Side-chain substitutions in a minibinder against an IrrE N-terminal-like domain

The binder covers a target surface built from short strands, the edge of a helix and neighbouring loops, where hydrophobic side chains lie among charged ones. The target is an IrrE N-terminal-like domain-containing protein from Secundilactobacillus, and the binder is a 66-residue, two-helix protein. None of the designs has been made or assayed, so all structures and binding effects are predictions.

Target sequence: MNDYLEAMLNFAFDHNISCQLTNVLSIHTPSGAYPQERRLVINTSWYKPNQLPFIAAHEISHILHEDDGILYFHTDSTRSIEGSADRAAVALLVDEYHKRNDEIPNYVNFMRDFEIPASLEDVVKKELRNQYM

Starting binder, the initial lead: SLEETIQMTIALIEEVKEKIKEYKEKYKKTKSKKEKRRIKKIIAFLYDLLGLTKAPLKRQLKRAAQ

In silico complex, binder last:
Amino acid sequence: MNDYLEAMLNFAFDHNISCQLTNVLSIHTPSGAYPQERRLVINTSWYKPNQLPFIAAHEISHILHEDDGILYFHTDSTRSIEGSADRAAVALLVDEYHKRNDEIPNYVNFMRDFEIPASLEDVVKKELRNQYM
Amino acid sequence: SLEETIQMTIALIEEVKEKIKEYKEKYKKTKSKKEKRRIKKIIAFLYDLLGLTKAPLKRQLKRAAQ
């Protein structure tokens, strides 16, 4: 998991996104994106630590999509703006996984390992198929 | 929603203010020079985050009033 978080942070740096990691906030304080400032703040005290790579990818996607205002990670978002960021986040994570693994993973294991919300099951299946085939 | 984002922003601002107060007290009580420097960096980050969070709140409130 730390290798994947580092990969997401490197991707952010390559796209001129300023990343701040902090462990001094509460375990339930959501990470956030600040697109106007091209900054993201990742709460590394988050209660689901294996989700941090997906959270980082999600926040990066908000900045790359130039979404308005402050955008916070929601654990069960179904809103259109969050849905677009969620799909882009899955794509980034699958791309990084594919660089490190030649064989397509079982989607259930992939979602468990990265704590990807269950509502994104169809997105994960589609993205795994698209990138591996 | 915009309203949910405003409420989350307000909550974050309040948490950051409380953390600043907490770390300022820790700074007073800590005897190690190394630990004082670490705490001072945390306080500086918290002030930066406070400013980063407050600036968009004004824009969010203006949009909500329209």
């Amino acid at each position: 998991m730390n290798d994947y978080l580092e990969a997401m942070l490197n991707f952010a740096f390559d796209h001129n996104i300023s990343c701040q990691l902090t462990n001094v906030l509460s375990i339930h304080t959501p990470s956030g994106a600040y697109p106007q400032e091209r900054r993201l703040v990742i709460n590394t005290s988050w209660y689901k630590p294996n989700q941090l790579p997906f959270i980082a990818a999600h926040e990066i996607s908000h900045i790359l999509h130039e979404d308005d205002g402050i955008l916070y990670f929601h654990t069960d978002s179904t809103r259109s703006i969050e849905g677009s960021a969620d799909r882009a986040a899955v794509a980034l994570l699958v791309d990084e996984y594919h660089k490190r693994n030649d064989e397509i993973p079982n989607y259930v294991n992939f979602m468990r390992d990265f704590e990807i919300p269950a509502s994104l099951e169809d997105v994960v299946k589609k993205e795994l198929r698209n990138q591996y085939m | 929603s915009l309203e949910e984002t405003i409420q989350m922003t307000i909550a974050l601002i309040e948490e950051v203010k409380e953390k600043i107060k907490e770390y300022k007290e820790k700074y007073k009580k800590t005897k190690s020079k190394k630990e004082k420097r670490r705490i001072k960096k945390i306080i500086a980050f918290l002030y930066d985050l406070l400013g980063l969070t407050k600036a968009p709140l004004k824009r969010q409130l203006k949009r909500a009033a329209q």

All substitutions are in the binder, and each design is compared with the current lead.

The first design combines Met8→Val and Leu46→Asp. In helix 1, Met8 packs against target Pro30, Tyr72 and His74; in helix 2, Leu46 grazes target Val24. The modelled interaction gets much weaker, with no reliable binding pose. Valine's shorter reach or a charge beside a hydrophobic residue could be responsible.

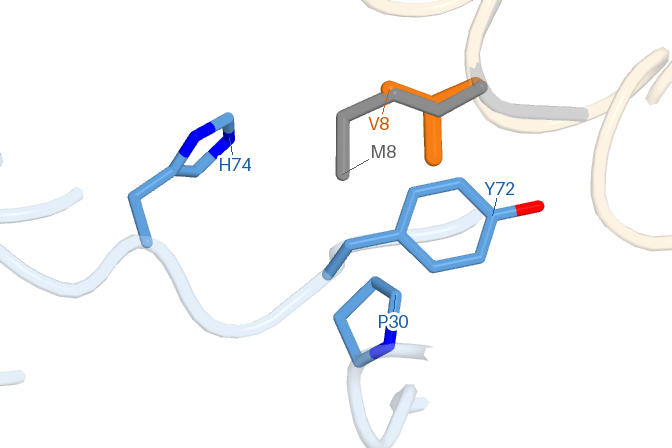
Met8→Val overlaid on the starting pose near target Pro30, Tyr72 and His74, with the old side chain gray, the new one orange and target residues blue. The close-ups each come from a single predicted structure, whose polar contacts are dashed; the text follows the consensus of the predictions, so the two can differ.

Glu15→Tyr comes with Leu52→Asn. Glu15 lies against target Leu25 and hydrogen-bonds to Thr29 and the Ser26 backbone, while Leu52 rests on target Tyr34, Glu37 and Arg39. This design is predicted to bind far more weakly, and its placement is uncertain. Altering two well-connected positions together probably removes too much support.

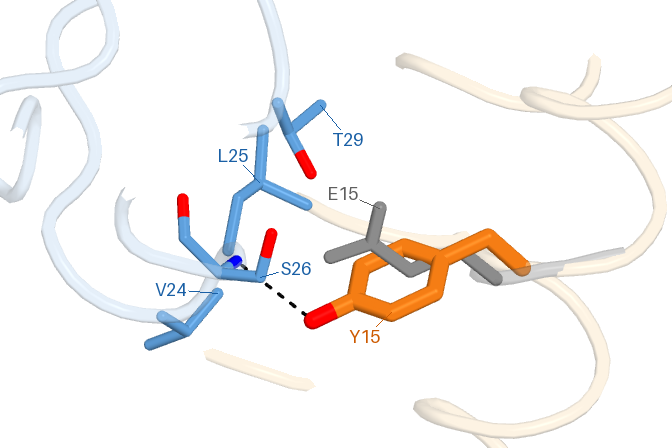
Glu15→Tyr beside target Val24, Leu25, Ser26 and Thr29.

Lys19→Ser and Arg63→Gln shorten residues that brush target Val24 and Asp68, respectively. The modelled interaction weakens. Ser19 still skims Val24, Gln63 has no stable contact, and binder Glu15 loses its packing on target Leu25. Removing two positive charges, one near an aspartate, may contribute.

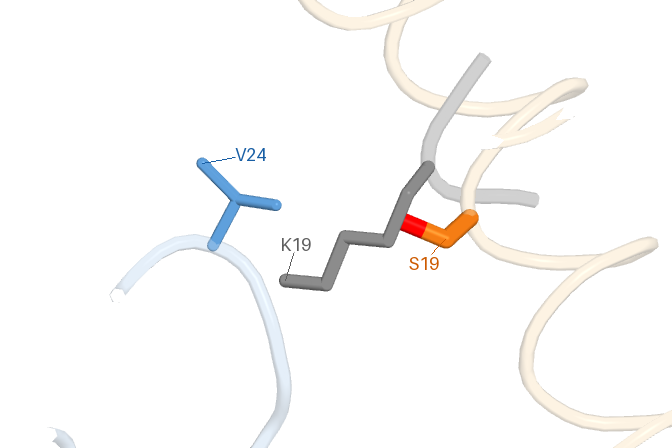
Lys19→Ser near target Val24.

Lys19→Glu reverses the charge near target Val24, and Leu52→Met changes the residue on target Tyr34, Glu37 and Arg39. Binding is predicted to be weaker. Both positions keep their partners, but binder Met8, Thr9 and Leu12 lose target Tyr72, perhaps outweighing new packing on target Phe73, Val41 and Tyr34.

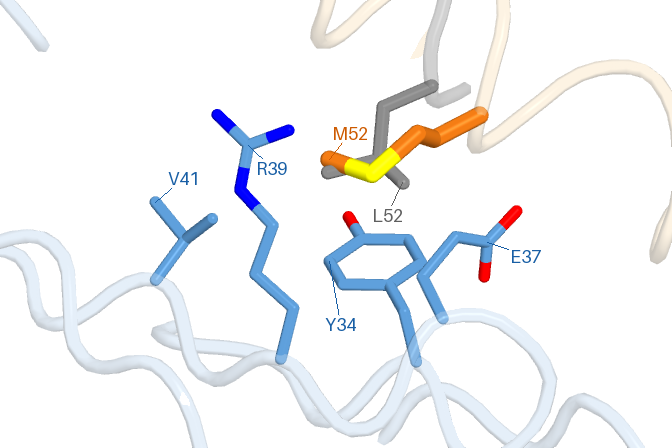
Leu52→Met among target Tyr34, Glu37, Arg39 and Val41.

Ser1→Asn changes a terminal residue just within reach of target Arg79, and Tyr47→Glu changes one with no regular partner. Predicted binding stays about the same. Neither new residue holds a contact, suggesting that both are peripheral.

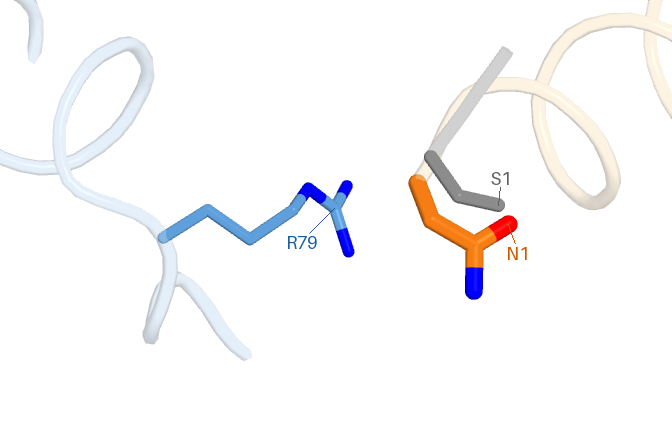
Ser1→Asn near target Arg79.

Met8→Ile is paired with Glu15→Tyr, replacing the methionine on target Pro30, Tyr72 and His74 and the glutamate bonded to target Ser26 and Thr29. The modelled interaction gets weaker. Ile8 no longer reaches His74, and Tyr15 keeps the Ser26 bond but loses Thr29. Binder Leu12 and Tyr23 also lose packing, so the new shapes probably fit less well.

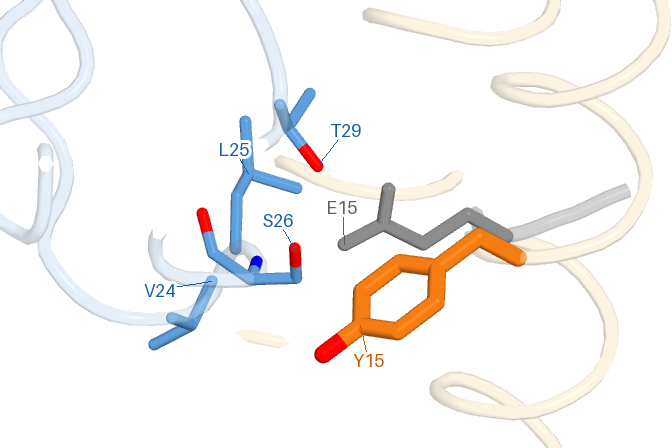
Glu15→Tyr with target Val24, Leu25, Ser26 and Thr29.

Thr5→Gln alters a residue packed on target Tyr72, while Leu49→Pro alters one lightly touching target Leu25, Tyr34 and Val41. The pair is predicted to bind much more weakly, with no dependable pose. Proline lacks a backbone NH and may disrupt helix 2, although its effect is not isolated.

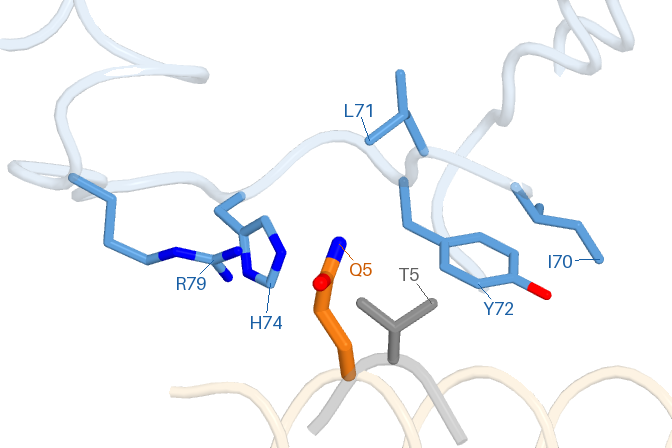
Thr5→Gln overlaid on the starting pose near target Ile70, Leu71, Tyr72, His74 and Arg79.

Leu52→Tyr and Gln60→Trp enlarge the leucine on target Tyr34, Glu37 and Arg39 and a glutamine grazing target Ile70. The modelled interaction is essentially unchanged. Tyr52 adds target Val41, and Trp60 packs on target Gly69 and Ile70. Loss of the salt bridge from binder Asp48 to target Arg39 may cancel these gains.

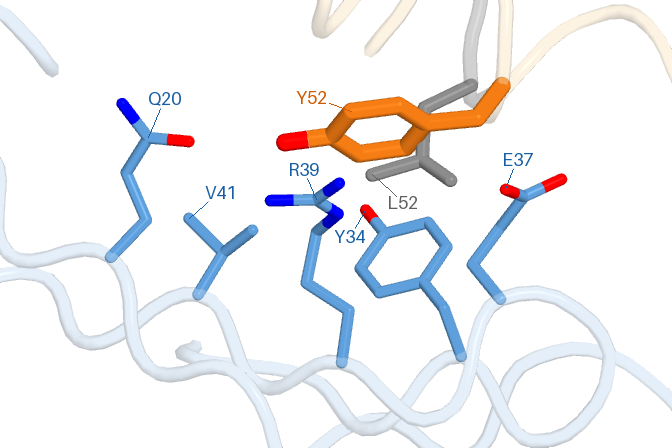
Leu52→Tyr among target Gln20, Tyr34, Glu37, Arg39 and Val41.

Tyr23→Ile replaces a ring resting on target Val24, and Thr53→Phe replaces a small residue close to target Tyr34, Ile70 and Tyr72. Predicted binding is far weaker, and no trustworthy pose emerges. Phenylalanine may crowd its neighbours, or isoleucine may cover Val24 poorly.

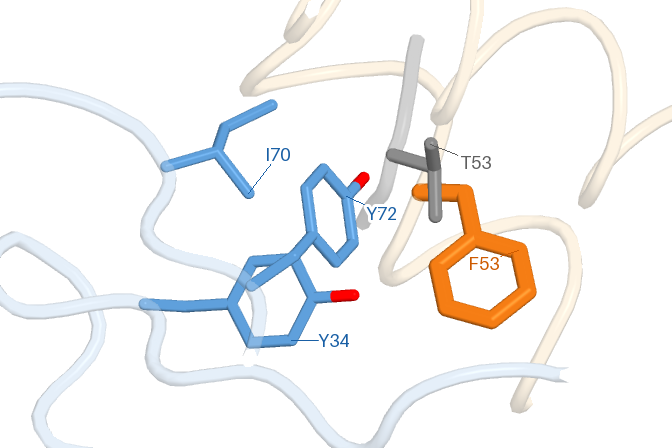
Thr53→Phe near target Tyr34, Ile70 and Tyr72.

Glu4→Asp shortens the salt-bridge partner of target Arg79, and Arg59→Gln changes a residue brushing target Gln36. Little changes in the modelled interaction. Neither replacement keeps a contact, which suggests that the Arg79 bridge contributes little.

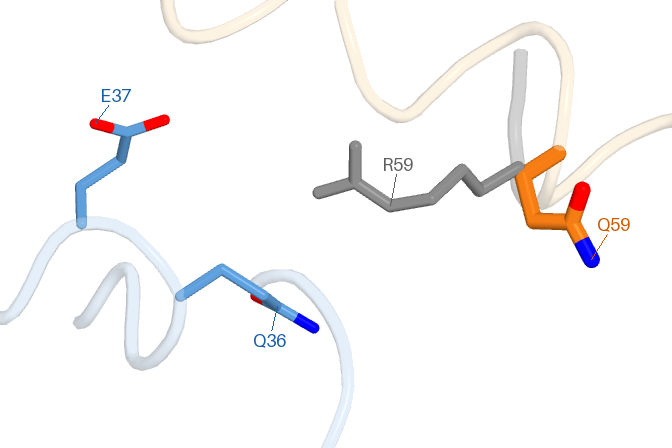
Arg59→Gln near target Gln36 and Glu37.

Pro56→Ala and Gln60→Leu affect successive turns of helix 2, where the proline packs on target Ile70 and the glutamine only grazes it. This design is predicted to bind more tightly and becomes the current lead. Both new residues pack on Ile70, and Ala56 also meets target Tyr34. Binder Leu49 now packs on target Val41, Thr53 hydrogen-bonds to Tyr34, and Arg59 settles against target Gln36, although Leu12 leaves target Tyr72. A more regular helix and a more hydrophobic face could both help.

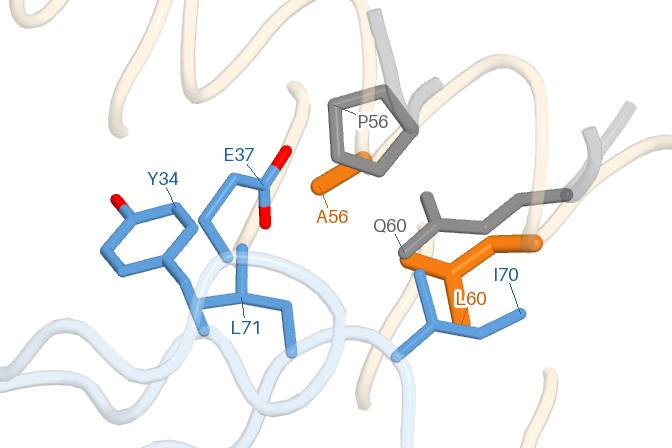
Pro56→Ala and Gln60→Leu beside target Tyr34, Glu37, Ile70 and Leu71.

On this lead, Glu4→Leu replaces the partner of target Arg79, and Ala56→Asp changes the residue on target Tyr34 and Ile70. The modelled interaction gets weaker. Leu4 only skims target His74. Asp56 sits near the like charge of target Glu37, and the new contacts of binder Leu49 and Thr53 disappear. Repulsion is a plausible cause, since position 4 has already tolerated losing its bridge.

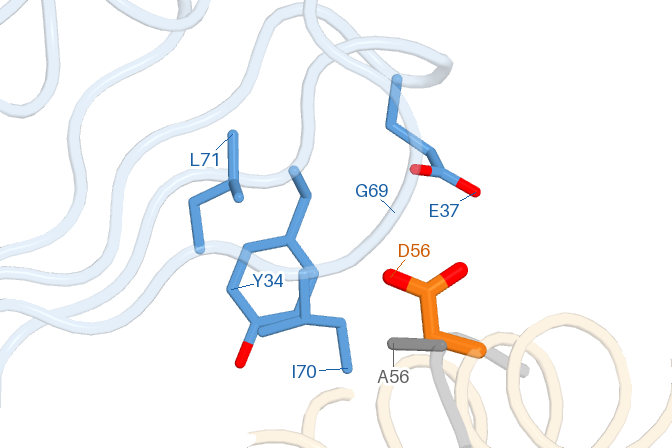
Ala56→Asp among target Tyr34, Glu37, Gly69, Ile70 and Leu71.

Glu4→Arg reverses the charge paired with target Arg79, and Leu46→Phe enlarges a residue at the edge of target Val24. The design is predicted to bind about as tightly as the current lead. Arg4 has no lasting partner, while Phe46 and binder Phe45 both pack on Val24, apparently with little net benefit.

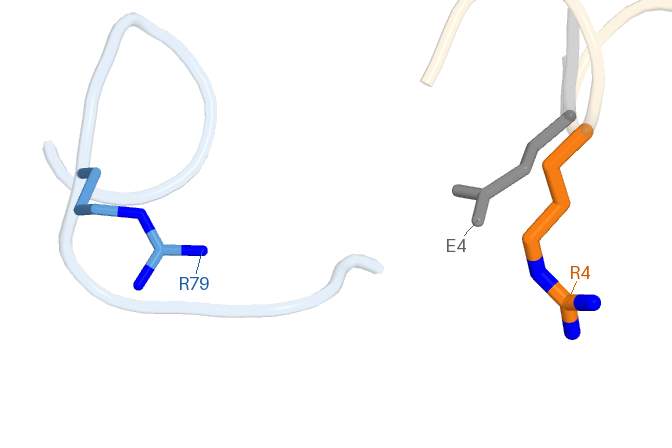
Glu4→Arg near target Arg79.

Leu49→Gly removes the side chain on target Val41, and Leu52→Tyr again changes the residue on target Tyr34, Glu37 and Arg39. The modelled interaction becomes much weaker. Gly49 has no stable contact; Tyr52 hydrogen-bonds to Arg39, but binder Asp48 loses its bridge there. Because Tyr52 was tolerated in an earlier pairing, glycine is the likelier cause, through lost packing and a looser helix.

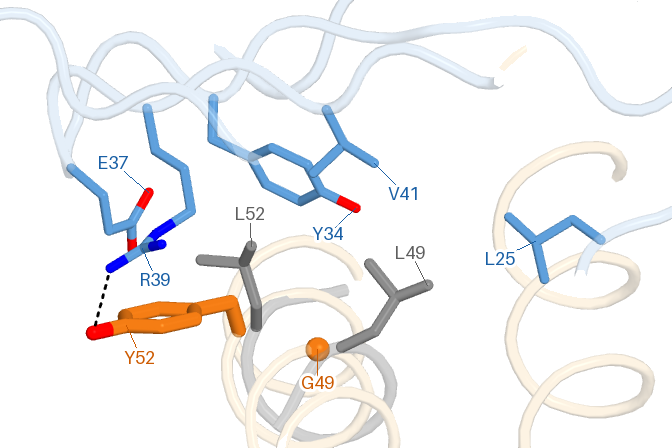
Leu49→Gly and Leu52→Tyr near target Leu25, Tyr34, Glu37, Arg39 and Val41.

Thr9→Ala and Lys41→Arg change two residues with no consistent target contact in the current lead. The modelled interaction gets stronger, and both substitutions are carried forward. Ala9 packs on target Phe73, binder Thr5 gains target Leu71 and Phe73, and binder Arg59 hydrogen-bonds to target Gln36. Arg41 remains without a partner. Small, helix-favoring alanine may let helix 1 sit closer, though neither substitution is tested alone.

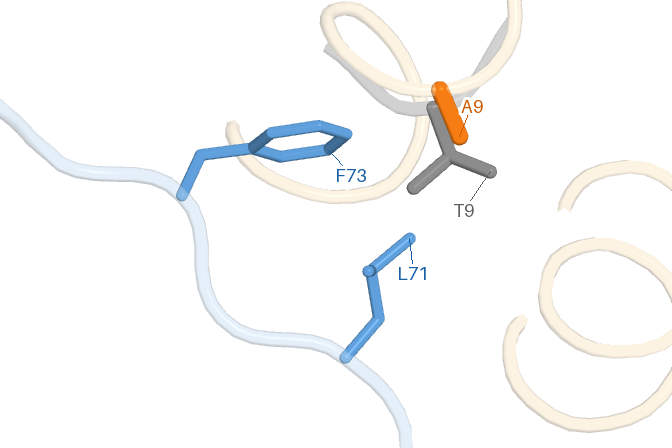
Thr9→Ala beside target Leu71 and Phe73.

Glu15→Ile and Leu52→Phe replace the glutamate bonded to target Ser26 and Thr29 and the leucine on target Tyr34, Glu37 and Arg39. The result is predicted to bind more weakly. Ile15 cannot form those hydrogen bonds. Phe52 adds target Val41, but binder Ala56 leaves Tyr34 and the Asp48 bridge to Arg39 breaks, as it does with Tyr52. The lost polar contacts probably outweigh the added packing.

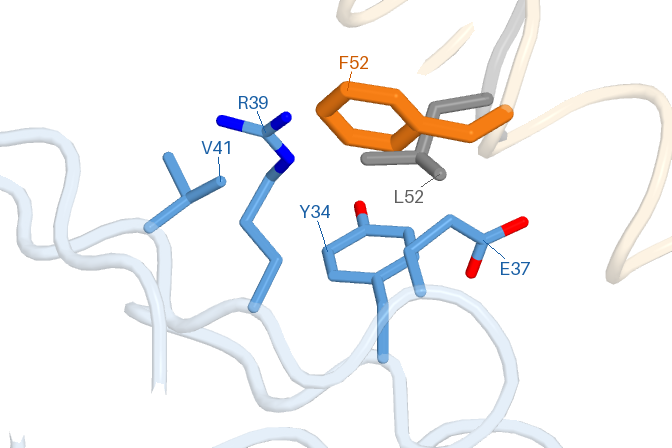
Leu52→Phe among target Tyr34, Glu37, Arg39 and Val41.

The best design overall carries Thr9→Ala, Lys41→Arg, Pro56→Ala and Gln60→Leu. It has a confidently modelled interface and is predicted to bind far more tightly than the starting binder.

Final sequence: SLEETIQMAIALIEEVKEKIKEYKEKYKKTKSKKEKRRIKRIIAFLYDLLGLTKAALKRLLKRAAQ

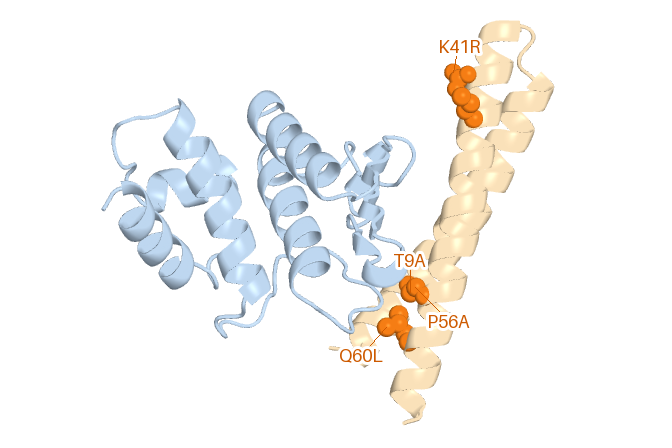
The final complex, with the target pale blue, the binder pale orange and side chains that differ from the start as orange spheres.

On binder helix 1, the predictions favor Thr5, Met8, a small Ala9 and Leu12 packed around target Phe73. Glu15 supplies hydrogen bonds to target Ser26 and Thr29, while Lys19 bonds to the backbone of target Val24 and Tyr23 covers its side chain.

On helix 2, they favor hydrophobic Ile42, Phe45, Leu49 and Leu52 along the target surface from Val24 to Tyr34, with Asp48 paired to target Arg39 and Thr53 bonded to Tyr34. Small Ala56 and hydrophobic Leu60 meet the target's Ile70–Leu71 loop. Arg59 bridges to target Glu37, and Arg63 bonds to the backbone of target Asp68.

Binder positions 1, 4 and 47 appear permissive. With the caveat that every substitution was made in a pair, the predictions argue against proline or glycine at 49, negative charge at 56, and replacing Met8 or Glu15. Aromatic rings at 52 bring no predicted gain and consistently coincide with loss of the salt bridge to target Arg39.